Mutational analysis of a minibinder against a Deinococcus VapC family toxin

The starting design was a 77-residue minibinder of three helices, modelled against a VapC family toxin from a Deinococcus type II toxin-antitoxin system. Its third helix lay along the target and supplied most of the interface, with the first two contributing along one flank.

Target sequence: MTTLAYLDTNALVKLYLPEAGGEEVVKLLDVVDGVVTSTLSYPESRSVFARALDRGLLGEEKYTEVLLAFEQDWPLAVRIEMTETIYRRAGDLMKPHPRLRTMDAVHLASALEAHRKYKLRFLTFDKVLREAAVALLGKKTVE

Starting binder sequence: MSEEEEEEEDKEKMVELAEKIAELLEEGKIEEAKKLASEFLSLVEKHKGNEELLIGFMKYFLRGLVRRVKIIQAERQ

The two are predicted to dock like this:
Amino acid sequence: MTTLAYLDTNALVKLYLPEAGGEEVVKLLDVVDGVVTSTLSYPESRSVFARALDRGLLGEEKYTEVLLAFEQDWPLAVRIEMTETIYRRAGDLMKPHPRLRTMDAVHLASALEAHRKYKLRFLTFDKVLREAAVALLGKKTVE
Amino acid sequence: MSEEEEEEEDKEKMVELAEKIAELLEEGKIEEAKKLASEFLSLVEKHKGNEELLIGFMKYFLRGLVRRVKIIQAERQ
Repeated sequence: MTTLAYLDTNALVKLYLPEAGGEEVVKLLDVVDGVVTSTLSYPESRSVFARALDRGLLGEEKYTEVLLAFEQDWPLAVRIEMTETIYRRAGDLMKPHPRLRTMDAVHLASALEAHRKYKLRFLTFDKVLREAAVALLGKKTVE
Repeated sequence: MSEEEEEEEDKEKMVELAEKIAELLEEGKIEEAKKLASEFLSLVEKHKGNEELLIGFMKYFLRGLVRRVKIIQAERQ
């Protein structure tokens, strides 16, 4: 029985950046078997890292270190592809959850797909996404 | 060597590489870390269809992730 932490991009990047909330991610990683996320978290994370460099949060050397760590970690996560099933499911979530942003709906659709195979612990720091996740995955599945 | 024995040997090597890469990065030896990172990623690619192996390896790796996050958070000040 494999239990995976589903991390949206904001939670995922806390593994690499000095941001608030990293302690909560650490607590979750101590009780799961691995990580699952959407393949779209890759370009989203790369965008976050690039902006951190541009804004001076990271210097060039630290930016390189972050990218190396991220590239090492990325293939070890279970990655949910943006298939037709996933993006249609994300679209179907918009009417009942009209405040979801597009990428939040993709994360939730991806988590629903992963939950068909794995026991999940879903972690997001976005209130709107968390509320939708509770409605669809159940309160016990959501951090 | 059986597939299971090769898997376990590769998993052990992956753990060793990850630890060495982390050490090199802490020492500022970026180019040396890149060389080992390439070798590490080759092993991941070799086993990319073996979901059980990679998830199992992630359990070993989670301790390293936790340590890294704690270091990062301590530097946040």

The third helix ran from the target's Lys117 and Tyr118, past Leu76, Asp73 and Val26, to the loop around Pro18. The other helices met the target mainly between Glu65 and Leu76. All structures and changes in binding described here were computed by structure prediction, and none was measured. Each mutant of the binder was compared with the reference, the best design up to that point.

The first mutant, R68E, replaced a binder arginine that lay against the target's Tyr16 and formed a salt bridge with Asp73. With this mutation applied, predicted binding went down, and the binder could no longer be placed reliably. Reversing the charge probably turned attraction to Asp73 into repulsion.

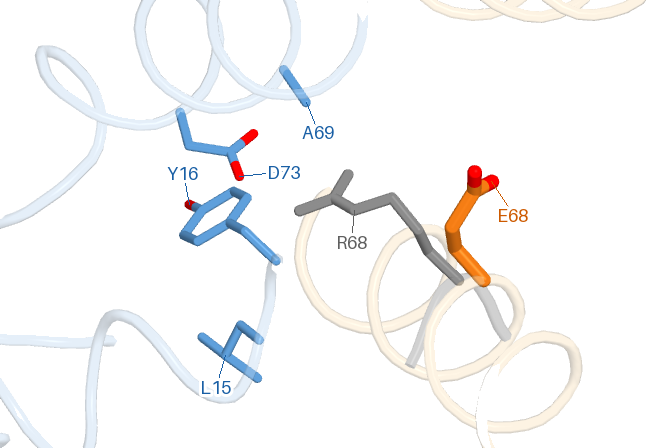
R68E near target Leu15, Tyr16 and Asp73, with the old side chain in gray, the new in orange and target residues in blue. Each close-up shows one of several predicted models, with close polar atoms joined by dashes; the text goes by what most predictions agree on, which may be fewer bonds.

The binder was next modified through A33R/E75I, where the alanine had grazed the target's Leu68 and the glutamate its Lys62. Predicted affinity held about steady. Arg33 reached Glu65 and Leu68 and hydrogen-bonded to the Glu65 backbone, while Ile75 found no lasting partner. Contacts lost along the third helix may have offset the gain, and the reference was retained.

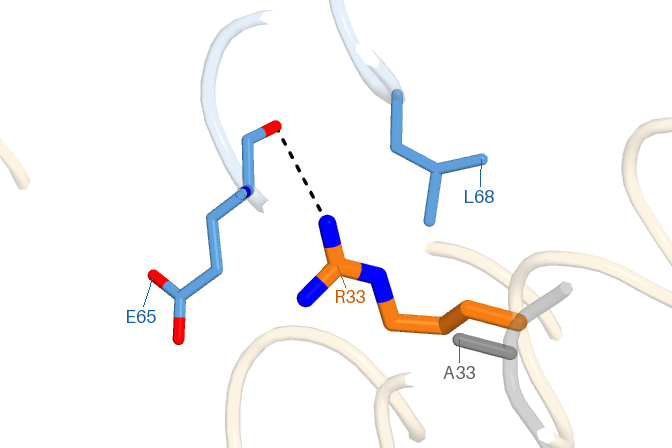
A33R beside target Glu65 and Leu68.

L62E exchanged a leucine that rested against the target's Leu29 and Val32. It was predicted to be detrimental to binding, and no dependable arrangement of the complex emerged. A carboxylate was presumably costly to bury on this hydrophobic patch, particularly with the target's Asp30 and Asp33 nearby.

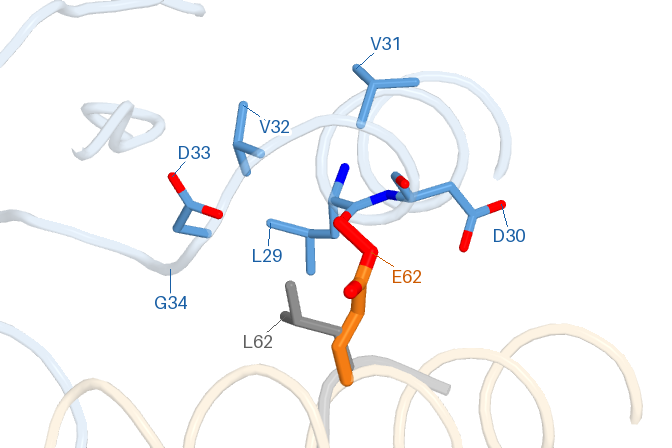
L62E among target Leu29, Asp30, Val32 and Asp33.

R76N shortened a side chain that touched the target's Pro18 and Glu19. The complex was expected to remain about as strong, and the reference stood. Asn76 made no persistent contact, and the hydrogen bond from the binder's Gln73 to the Glu19 backbone lapsed, suggesting that this end of the helix contributed little.

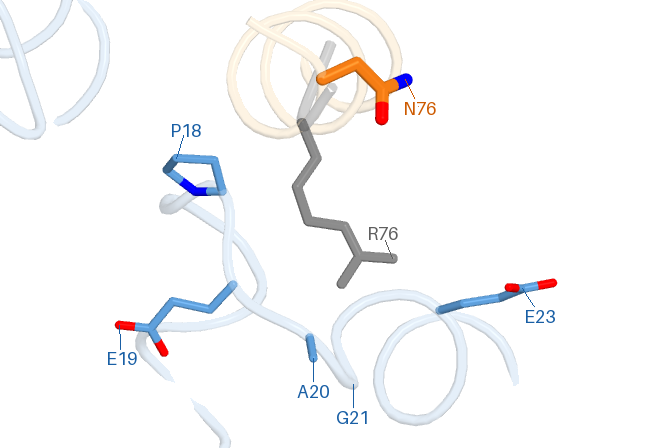
R76N beside target Pro18, Glu19 and Ala20.

In L25M/F61H, the leucine had only brushed the target's Glu65 and Leu68, and the phenylalanine had lain against Asp73 and Leu76. Predicted affinity increased greatly, and this mutant became the reference. Met25 settled onto Glu65 and Leu68, while His61 kept the Leu76 contact and hydrogen-bonded to Asp73. Histidine plausibly suited this boundary by offering a ring to the leucine and a polar group to the aspartate, although the shares of the two mutations could not be separated.

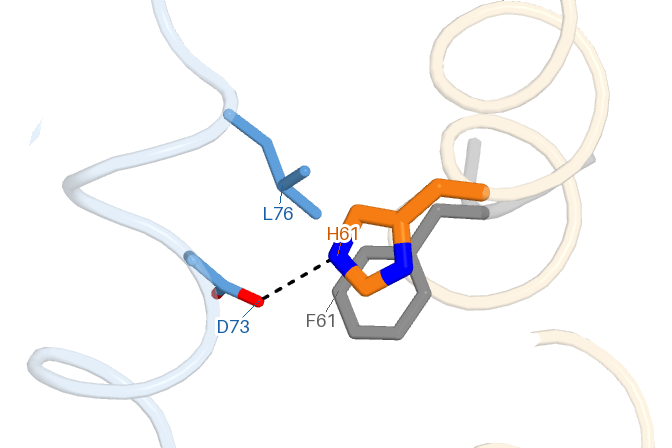
F61H beside target Asp73 and Leu76.

K70E reversed the charge of a lysine lying against the target's Val26. When it was applied, predicted binding went up, and it was carried forward. Glu70 scarcely reached Val26, while the binder's Met58 regained a contact with Val35. These small shifts did not clearly explain the improvement.

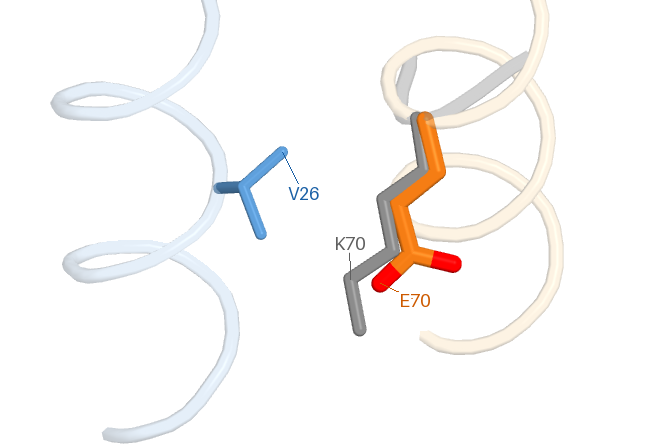
K70E beside target Val26.

M58G removed the side chain that spanned the target's Val35 and Leu76. Predicted affinity fell steeply. Gly58 made only a glancing contact with Asp33, and a new hydrogen bond from the binder's Arg68 to the Leu15 backbone did not compensate. The mutation probably left a hydrophobic cavity, and glycine may also have loosened the helix.

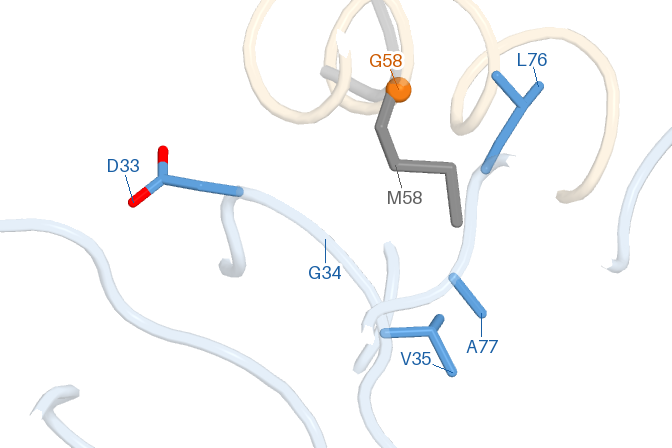
M58G among target Asp33, Val35 and Leu76.

E19I/F57V altered a binder glutamate with no stable target contact and a phenylalanine that touched the target's Leu76. The pair was predicted to benefit binding and became the reference. Ile19 remained out of contact, Val57 still reached Leu76, and the binder's Arg68 hydrogen-bonded to the Leu15 backbone. A smaller residue at 57 may have let the helix seat better, but an indirect effect of Ile19 was also possible.

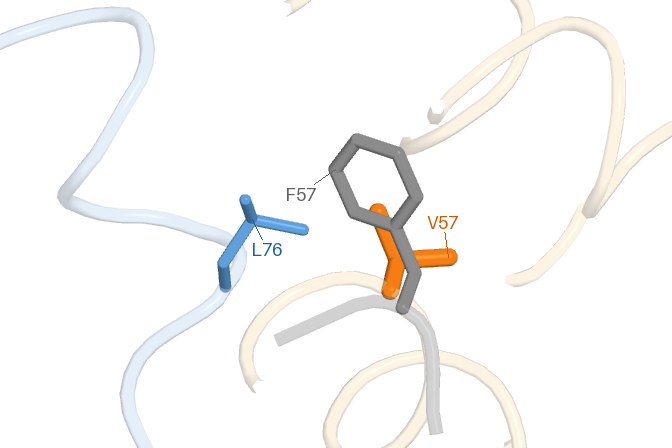
F57V beside target Leu76.

V69Y enlarged a valine nestled among the target's Leu15, Gly22 and Val26. It was expected to weaken the complex. Tyr69 kept those neighbours and hydrogen-bonded to the backbone of Gly22 and Glu23, but the binder's Leu62, Leu65 and Arg68 each lost an interaction. The ring was probably too bulky for the site, shifting the helix despite the added bonds.

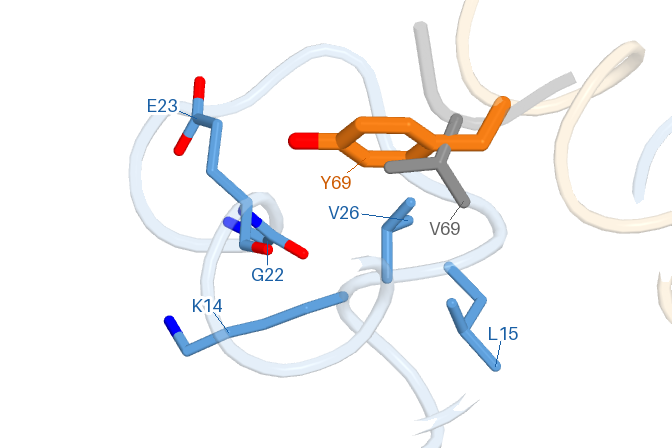
V69Y among target Leu15, Gly22, Glu23 and Val26.

I30F/V69K changed the same valine together with an isoleucine that contacted the target's Glu65. Predicted affinity decreased sharply. Phe30 retained Glu65, and Lys69 added hydrogen bonds to the backbone of Lys14 and Leu17, yet the same neighbouring interactions disappeared as with tyrosine. This suggested crowding again, perhaps worsened by a buried charge, though Phe30 may have contributed.

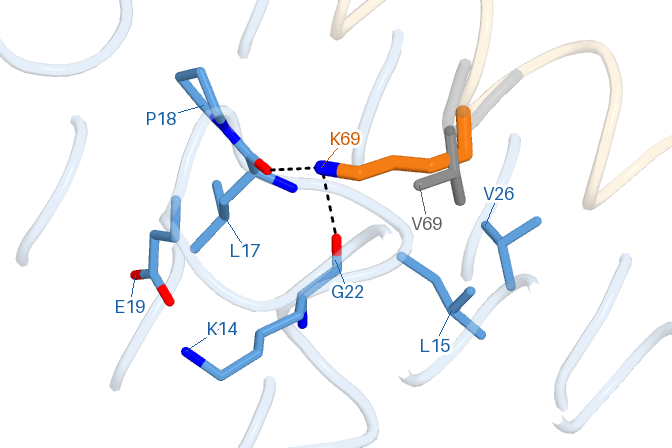
V69K among target Lys14, Leu15, Leu17 and Val26.

V44Q/L65N placed amides where the valine had met the target's Pro75 and the leucine its Leu29. With both applied, predicted binding dropped a long way. Gln44 kept Pro75 and hydrogen-bonded to the Gln72 backbone, whereas Asn65 only skimmed Asp73, and the binder's Leu62 lost Val32. Reduced hydrophobic burial was a likely cause, but neither mutation was tested alone.

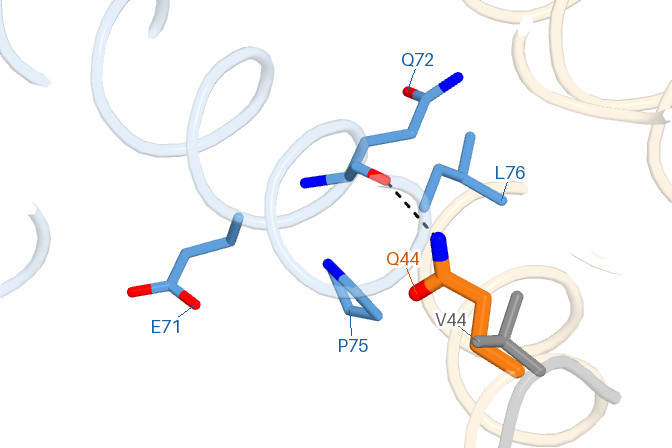
V44Q beside target Gln72 and Pro75.

The binder was then modified through E51D/R76F. The glutamate had formed a salt bridge with the target's Lys117 and a hydrogen bond with Tyr118, and the arginine had covered Pro18, Glu19 and Ala20. Predicted affinity fell markedly. Asp51, one methylene shorter, lost both polar bonds, and Phe76 retained only Pro18. The earlier tolerance of R76N pointed toward position 51, although harm from the phenylalanine could not be excluded.

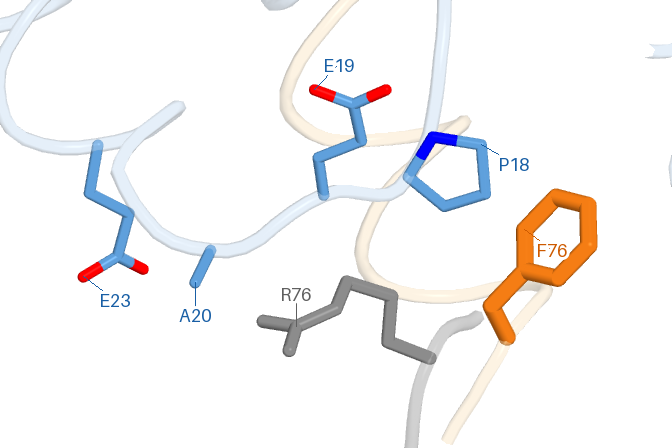
R76F beside target Pro18, Glu19 and Ala20.

A33E/F40V replaced the alanine at the edge of the target's Leu68 and a phenylalanine lying across Gln72 and Leu76. The combination was predicted to be strongly detrimental. Neither new residue held a contact, and the binder's Met25 came away from Glu65 and Leu68. Valine was probably too short to replace the ring, while Glu33 may have been repelled by the target's Glu65.

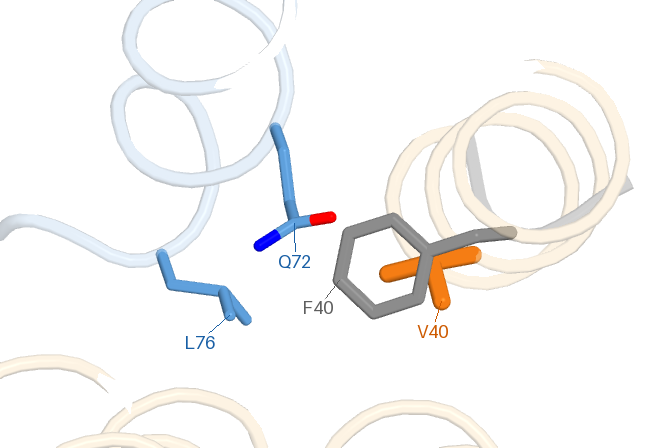
F40V beside target Gln72 and Leu76.

L65I exchanged the leucine touching the target's Leu29 for its isomer. It was expected to strengthen the complex and was adopted as the reference. Ile65 contacted Leu15 and Asp73 instead, while the binder's Leu54 gained Leu76 and its His61 gained Gln72. Branching nearer the backbone apparently improved the fit without sacrificing hydrophobic character.

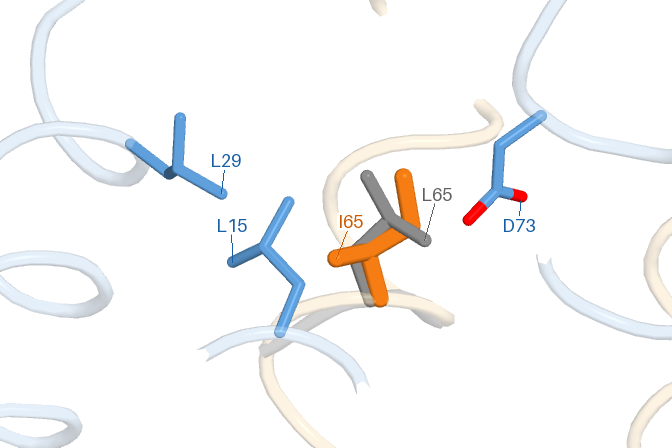
L65I among target Leu15, Leu29 and Asp73.

M58G/V69Y revisited the methionine on the target's Val35 and Leu76 and the valine among Leu15, Gly22 and Val26. Predicted affinity decreased relative to the new reference. Gly58 made only marginal contacts, and Tyr69 hydrogen-bonded to the Glu23 backbone while the binder's Arg68 lost its bond to Leu15. Extra bulk at one site evidently did not make up for a gap at the other.

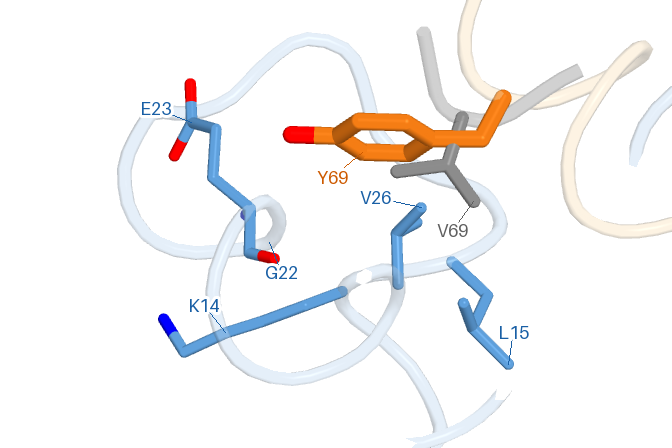
V69Y near target Leu15, Gly22, Glu23 and Val26.

V69Y/R76N combined a change at that valine with one at the arginine beside the target's Pro18 and Glu19. When both were applied, predicted binding went down. Tyr69 again bonded to the Glu23 backbone and Asn76 kept only Pro18, while the binder's Ile21 and Met25 lost their contacts. The earlier single mutants made tyrosine the likelier cause.

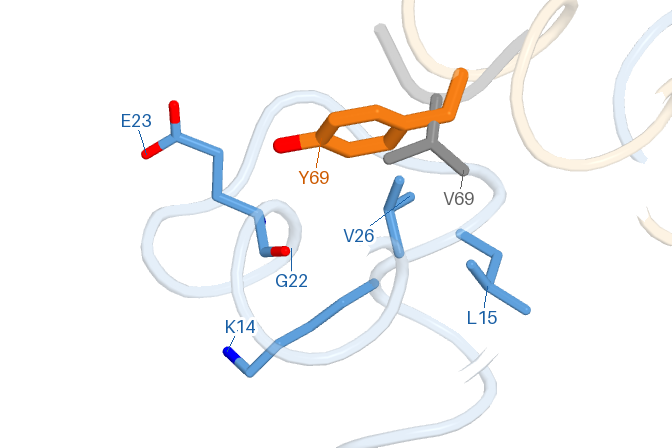
V69Y beside target Gly22, Glu23 and Val26.

In V66I/E70R, the valine had touched the target's Val26 and the glutamate had lacked a consistent partner. Predicted affinity was essentially unchanged, and the reference was kept. Ile66 extended to Leu29 and Asp30, and Arg70 reached Val26. The added contacts brought no evident benefit, and the tolerance of arginine argued against a simple charge explanation for the earlier effect of K70E.

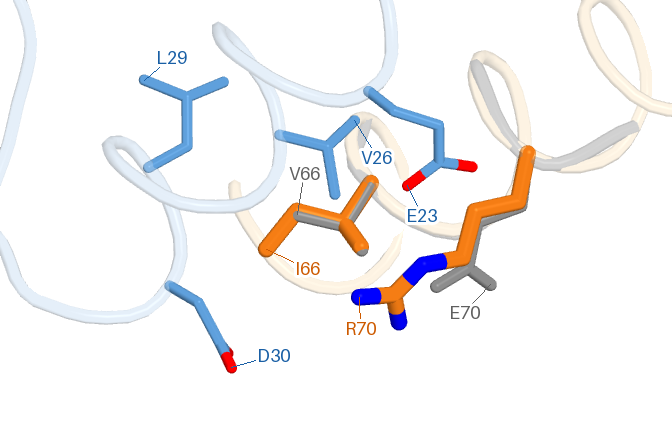
V66I/E70R beside target Val26, Leu29 and Asp30.

V69Y was then applied alone to the current reference, again replacing the valine among the target's Leu15, Gly22 and Val26. It was predicted to be detrimental. Tyr69 hydrogen-bonded to the backbone of Gly22 and Glu23, but the binder's Ile21 lost Gln72 and its Met25 lost Glu65 and Leu68. The bulky ring seemed to tilt the binder enough to lift its first helix away.

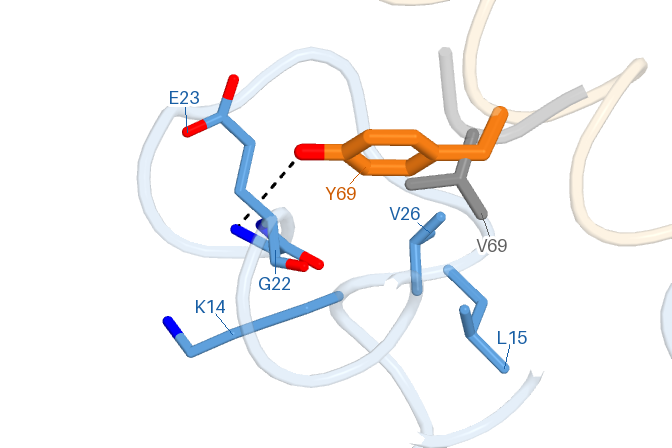
V69Y among target Leu15, Gly22 and Val26.

The best design was therefore the reference established by L65I, carrying E19I/L25M/F57V/F61H/L65I/K70E. It was predicted to bind far better than the starting design, and its interface was modelled with confidence.

Final binder sequence: MSEEEEEEEDKEKMVELAIKIAELMEEGKIEEAKKLASEFLSLVEKHKGNEELLIGVMKYHLRGIVRRVEIIQAERQ

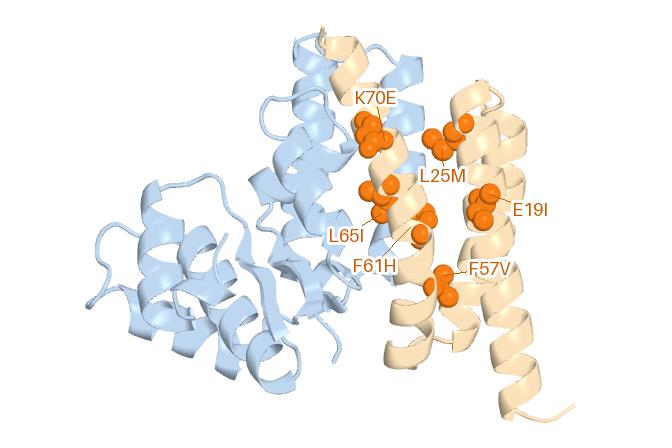
The final complex, with the target in pale blue, the binder in pale orange and side chains that differ from the start as orange spheres.

Overall, the predictions favoured a closely fitted hydrophobic face on the binder's third helix. This comprised a long nonpolar side chain at 58 for the target's Val35 and Leu76, leucine at 62 for Leu29 and Val32, and isoleucine at 65 and a compact valine at 69 around Leu15. They also favoured a positive residue at 68 for the target's Asp73. Evidence from paired mutations, and thus less certain, supported the binder's His61 as a second partner for Asp73, Met25 against Glu65 and Leu68, Phe40 and Val57 beside Leu76, and Glu51 for its reach to Lys117 and Tyr118.

Binder positions 33, 66, 70, 75 and 76 appeared more permissive, though not every substitution there was shown to be harmless. The predictions disfavoured acidic residues at 62 or 68, glycine at 58 and large side chains at 69, and probably also polar replacements at 44 or 65 and shorter residues at 40 or 51. Against this target, they favoured side chains that preserved the seating of the whole binder over those that added a hydrogen bond at its expense.